A binder at this site faces a mixed chemical problem: it must cover nonpolar side chains, satisfy the backbone groups of an exposed strand, and accommodate nearby arginines. The target is a calcineurin-like phosphoesterase domain-containing protein from Thermofilum pendens, and the binder is a 79-residue minibinder.

Target sequence: MLVHPAGRAPGGCLVVSDTHCPSGGECPQLVSAFRLTKHLGLECLIVLGDMFEDLHRRVRPGDLRRYFLRAVNGVELPEMLYYTASLSSHDPIFDEPLELRLNGAGLLVVPGVLQLRVEGHLLCALHGDAVVRSGVLAYAVNRVAAAAGRPLLLEEVAKRRYCSPEAWLLAGHTHIPGLDAVRRLGNPGSWKLYWGFGMRYWRHPAFGAILVDRSGVRLLCPRRCGTKSGRS

Starting binder sequence: MTERERRDLLRFLRRHRDDRDVFDAAYRYARRRGLDLSDVRLVMGYFELSAGDDDTVELIDDRGRRRRLTVEDFRREFR

All structures and outcomes here reflect a computational prediction of the interface, and none is a laboratory measurement. Each trial mutates the current lead, which at first is the starting binder.

## Trial 1: Leu49 and Asp61

Q: What follows from changing Leu49 to Asn in helix 3 and Asp61 to Leu in strand 1?

A: The variant ranks worse and is set aside. In the current lead, Leu49 grazes target Arg223 and Asp61 rests against target Arg218. The variant cannot be placed reliably, so its contacts are unknown. Removing a negative charge beside an arginine may be costly, but the mutations are not tested separately.

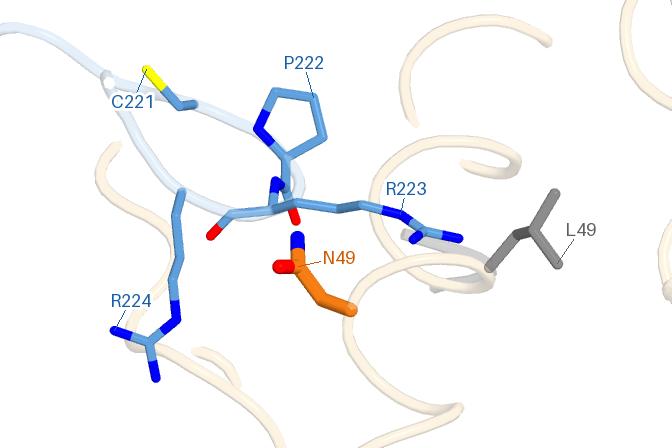
Leu49 to Asn, overlaid on the earlier pose near target Pro222 and Arg223, with the old side chain gray, the new one orange and target residues blue. Here and below, any dashes link polar atoms that lie close in one sampled model; a bond that most other predictions lack is treated as absent in the text.

## Trial 2: Glu58 and Ile60

Q: How does strand 1 respond to Glu58 to Lys with Ile60 to Glu?

A: The modelled interface deteriorates, and the current lead stays. Binder Glu58 and Ile60 form backbone hydrogen bonds with target Cys221 and Leu219, respectively, and Ile60 nestles against target Leu179, Leu219 and Cys225. The variant has no dependable pose. Plausibly, glutamate suits that nonpolar patch poorly, while lysine is repelled by target Arg224, which Glu58 touches.

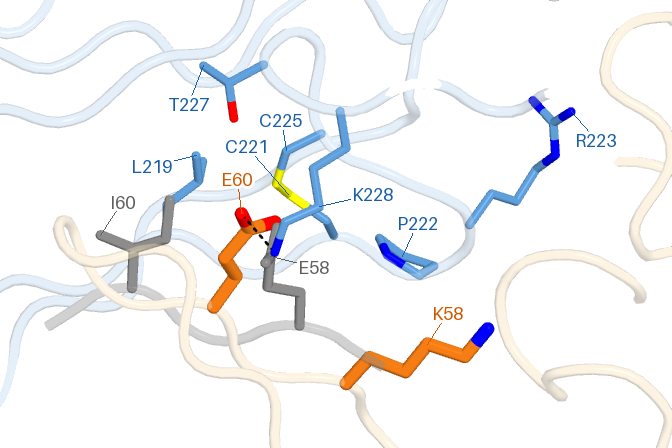
Glu58 to Lys and Ile60 to Glu, with target Leu219, Cys221 and Cys225.

## Trial 3: Ser50 and Asp61

Q: What if Ser50 to Ala in helix 3 accompanies Asp61 to Leu in strand 1?

A: This is expected to be a weaker binder and is dropped. Ser50 only brushes target Arg223 beforehand, and the variant's placement is uncertain. Both trials containing Leu61 fare worse, which suggests, without proving, that aspartate is preferable beside target Arg218.

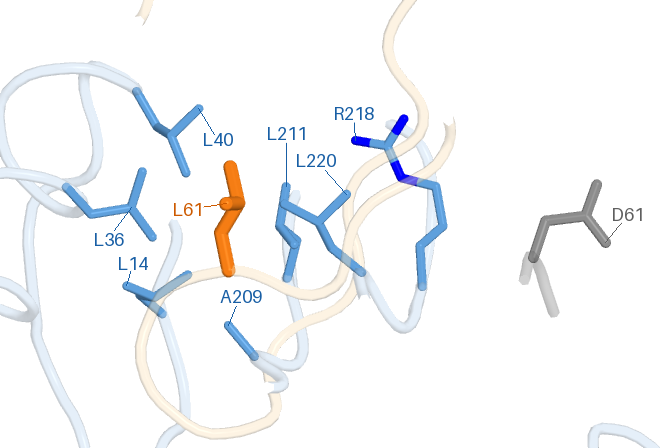
Asp61 to Leu, overlaid on the earlier pose near target Leu211, Arg218 and Leu220.

## Trial 4: Phe23 and Asp24

Q: What comes of Phe23 to Tyr and Asp24 to Pro, both in helix 2?

A: The design ranks far better and becomes the current lead. Phe23 lies against target Leu193 and Phe207, but the pose shifts and Tyr23 meets target Arg35 and His39 instead. Asp24 skims target Trp195, whereas Pro24 has no steady partner. Binder Arg41 and Met44 also gain contact with His39, Arg41 hydrogen bonding to its backbone, while binder Tyr46 leaves target Pro222. Tyrosine's hydroxyl may suit the more polar surroundings, and proline may reshape the helix, but neither can take sole credit.

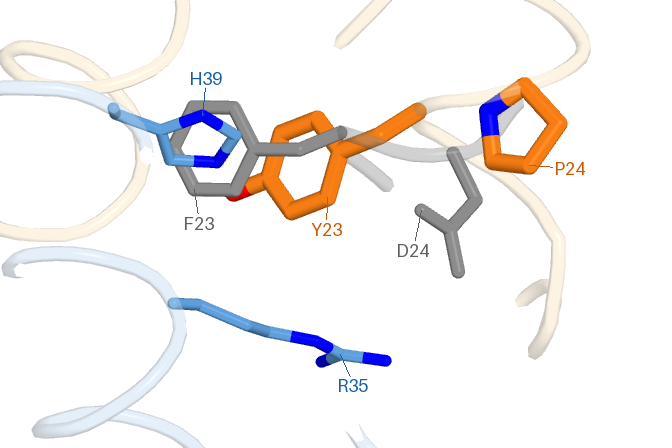
Phe23 to Tyr and Asp24 to Pro, with target Arg35 and His39 and the old binder overlaid on the new pose.

## Trial 5: Val57 and Phe74

Q: How does the design fare with Val57 to Pro in strand 1 and Phe74 to Leu in helix 4?

A: It ranks far worse and is discarded. Phe74 presses against target Leu40 and Leu220, while the smaller Leu74 scarcely reaches Leu40. Position 57 touches the target only lightly either way, but binder Thr56 and Leu49 lose their hold on target Pro222. Lost aromatic bulk could be responsible, as could proline, which lacks a backbone NH and often distorts strands.

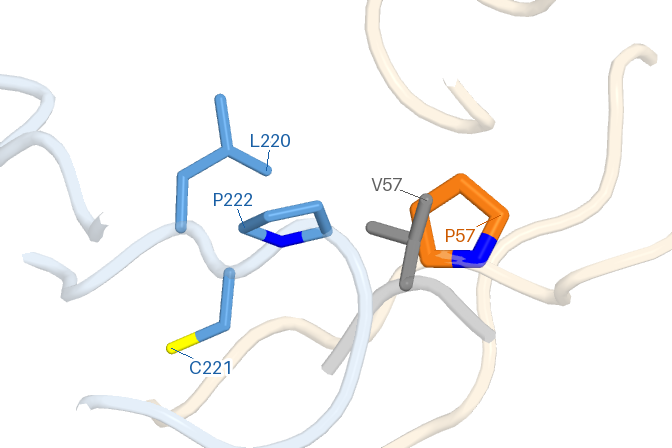
Val57 to Pro, with target Leu220, Cys221 and Pro222.

## Trial 6: Ala51 and Asp62

Q: What is the effect of the loop mutations Ala51 to Gly and Asp62 to Ala?

A: The modelled interface improves, and both mutations are carried forward. Position 51 has no steady target contact before or after. Asp62 contacts target Trp168 and hydrogen bonds to the backbone of target Val217, whereas Ala62 merely grazes Val217 and its surroundings. The contacts do not explain the gain.

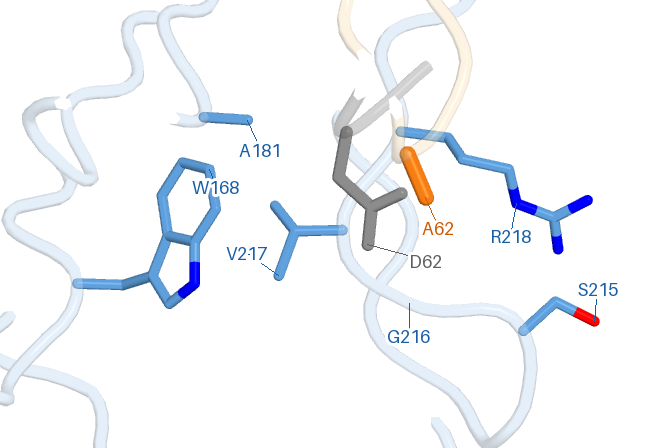
Asp62 to Ala, with target Trp168, Ala181 and Val217.

## Trial 7: Glu58 and Ile60

Q: What happens with Glu58 to Leu and Ile60 to Val in strand 1?

A: A much weaker binder is expected, so neither is kept. The original residues pair with the target's strand, and Glu58 also hydrogen bonds to the backbone of target Cys225. No reliable pose emerges for the variant. Leucine's side chain cannot hydrogen bond and valine covers less nonpolar surface than isoleucine, so either could contribute.

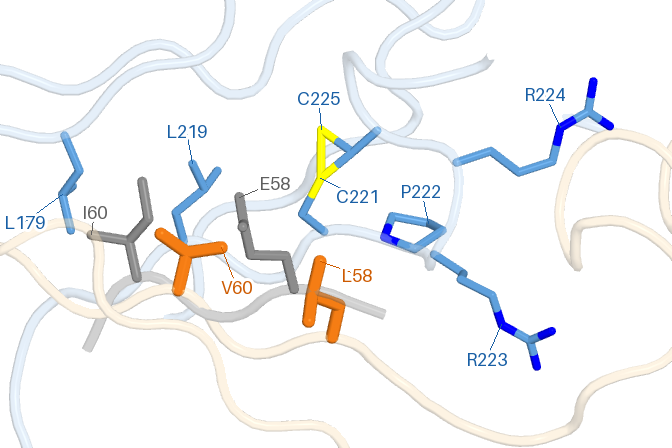
Glu58 to Leu and Ile60 to Val, with target Leu179, Leu219, Cys221 and Cys225.

## Trial 8: Asp54

Q: Where does Asp54 to Leu, in the loop before strand 1, leave the design?

A: It ranks better and becomes the current lead. Asp54 has no steady partner, but Leu54 settles against target Pro222 and Arg223. Binder Val57 gains packing with Pro222, and binder Arg68 hydrogen bonds to the backbone of Arg223. Losses include the salt bridge from binder Asp53 to Arg223. Covering the proline ring and the arginine's hydrocarbon stem with leucine probably outweighs them.

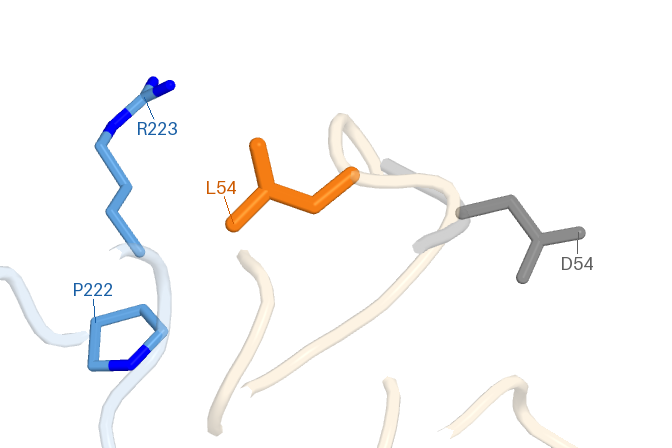
Asp54 to Leu, with target Pro222 and Arg223.

## Trial 9: Arg20 and Arg41

Q: What results from Arg20 to His in a loop and Arg41 to His in helix 3?

A: The modelled interface deteriorates sharply, and both arginines stay. Arg20 forms a salt bridge with target Glu26 and a backbone hydrogen bond to target Arg35, while Arg41 engages target His39. The variant cannot be positioned with confidence. Histidine, shorter and mostly neutral, probably lacks the reach and charge for these roles.

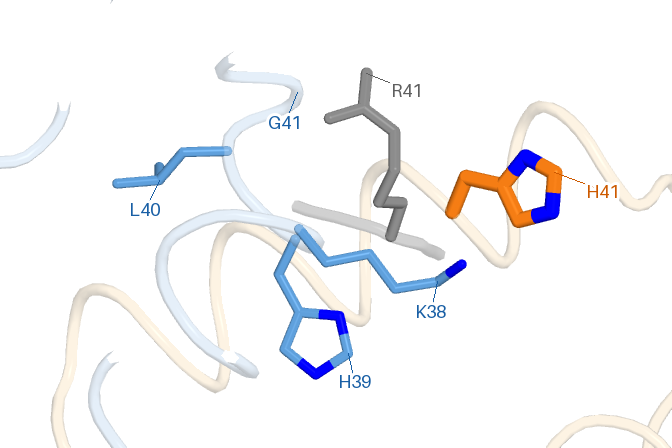
Arg41 to His, overlaid on the earlier pose near target Lys38, His39 and Leu40.

## Trial 10: Val57

Q: How does Val57 to Ile in strand 1 compare with the current lead?

A: It ranks far worse, so valine remains. Both side chains contact target Pro222, but the pose shifts: binder Arg20 loses its salt bridge to target Glu26, and binder Leu49 leaves target Leu36. The fit here may be too close for even one extra carbon.

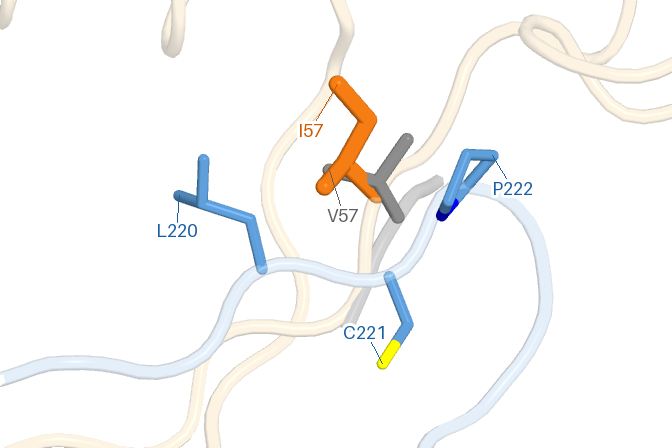
Val57 to Ile, with target Leu220, Cys221 and Pro222.

## Trial 11: Met44 and Leu54

Q: What do Met44 to Thr in helix 3 and Leu54 to Phe in the following loop do together?

A: The variant is expected to be a far weaker binder and is dropped. Thr44 hydrogen bonds to target His39 in place of methionine's packing. Phe54 fails to keep leucine's contacts with target Pro222 and Arg223, and binder Arg20 loses its bonds to target Glu26 and Arg35. Shape may matter as much as hydrophobicity at position 54, though Thr44 could also be responsible.

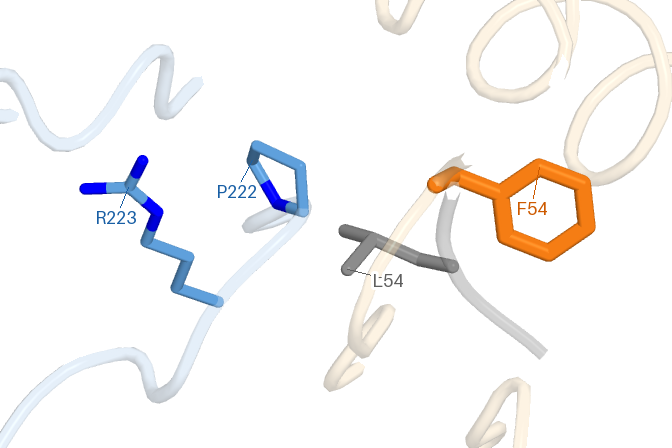
Leu54 to Phe, with target Pro222 and Arg223.

## Trial 12: Ser50 and Phe78

Q: What follows from Ser50 to Thr in helix 3 and Phe78 to Leu in helix 4?

A: The pair ranks far worse and is not kept. Ser50 has no steady contact, whereas Phe78 spans target Leu40, Leu211, Arg218 and Leu220. The variant's pose is unresolved. Leucine may be too small for that broad patch, but an effect of Thr50 cannot be excluded.

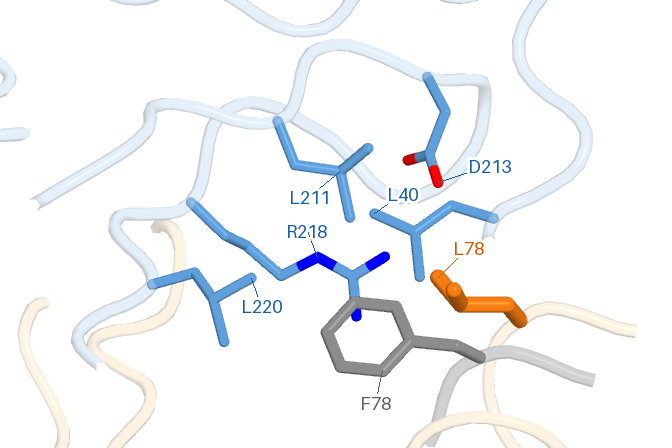
Phe78 to Leu, with target Leu40, Leu211, Arg218 and Leu220.

## Trial 13: Arg17 and Arg20

Q: How do the loop mutations Arg17 to Asp and Arg20 to Leu play out?

A: The modelled interface deteriorates greatly, and the current lead stands. Arg17 has no steady partner, while Asp17 forms a salt bridge with target Arg200 in a shifted pose. Leu20 gives up the bonds to target Glu26 and Arg35, and binder Tyr23 moves from target Arg35 and His39 to target Tyr194 and Gly198. The new salt bridge apparently cannot repay these losses.

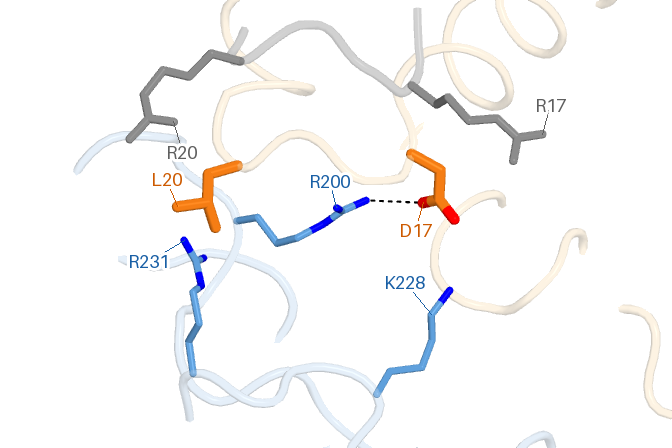
Arg17 to Asp and Arg20 to Leu, with target Arg200 and the old binder overlaid on the new pose.

## Trial 14: Leu59 and Phe74

Q: What about Leu59 to Phe in strand 1 with Phe74 to Met in helix 4?

A: The prediction is a much weaker binder, and neither mutation is retained. Leu59 lies against target Arg218 and Leu220, and Phe74 against target Leu40 and Leu220. The variant yields no trustworthy pose. Both replacements are nonpolar, so redistributing bulk around Leu220 may be what spoils the fit.

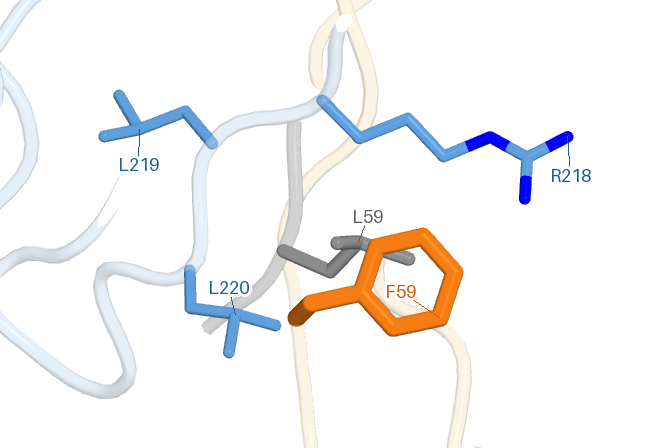
Leu59 to Phe, with target Arg218, Leu219 and Leu220.

## Trial 15: Ser50

Q: What does Ser50 to Tyr in helix 3 do on its own?

A: It ranks far worse, and serine stays. Ser50 has no steady target contact and the variant cannot be placed reliably, so contacts offer no explanation. A large ring may simply lack room here.

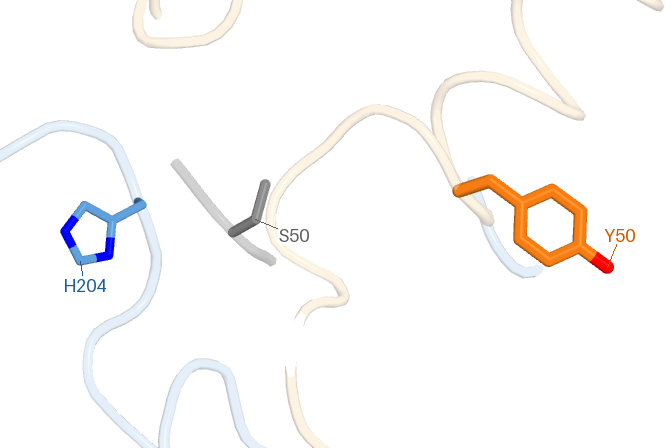
Ser50 to Tyr, overlaid on the earlier pose near target His204.

## Trial 16: Leu49

Q: How does the design respond to Leu49 to Trp in helix 3?

A: The modelled interface deteriorates markedly, and leucine is retained. Leu49 fits against target Leu36, Leu220 and Pro222. Trp49 leaves Leu220 and reaches target Trp191, Phe207 and Cys221. The pose shifts, separating binder Arg20 from target Glu26 and binder Tyr23 from target Arg35. The bulky ring seems to gain local contact at the expense of the wider fit.

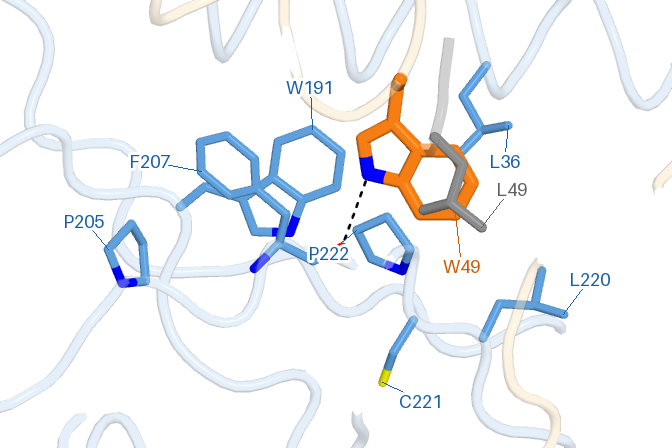
Leu49 to Trp, with target Leu36, Trp191, Phe207 and Pro222.

## What the predictions favor

The best design is the one from trial 8, which ranks far better than the start and has a confidently predicted interface. It carries Phe23 to Tyr, Asp24 to Pro, Ala51 to Gly, Asp54 to Leu and Asp62 to Ala.

Final binder sequence: MTERERRDLLRFLRRHRDDRDVYPAAYRYARRRGLDLSDVRLVMGYFELSGGDLDTVELIDARGRRRRLTVEDFRREFR

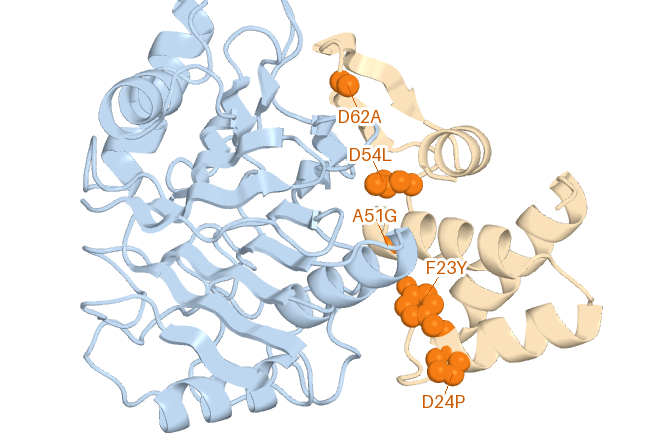
The final complex, with the target pale blue, the binder pale orange and side chains that differ from the start as orange spheres.

The predictions favor a binder strand whose Glu58 and Ile60 pair with the backbone of target Cys221 and Leu219, surrounded by closely fitted nonpolar side chains. Binder Leu49, Leu54 and Val57 gather around target Pro222, while binder Leu59, Phe74 and Phe78 cover the patch around target Leu220.

At the more polar part of the site, they favor long, positive side chains: binder Arg20 for target Glu26, and binder Arg41 for the backbone of target His39, with binder Tyr23 and Met44 also against that histidine. Binder Glu48 hydrogen bonds to target Ser32 and binder Glu77 pairs with target Arg218, though neither is tested by mutation.

The predictions disfavor large rings at binder positions 49 and 50, and extra bulk at 57. With less certainty, because these mutations come in pairs, they also argue against shrinking the binder's Ile60, Phe74 or Phe78, or removing the charge of its Arg20, Glu58 or Asp61.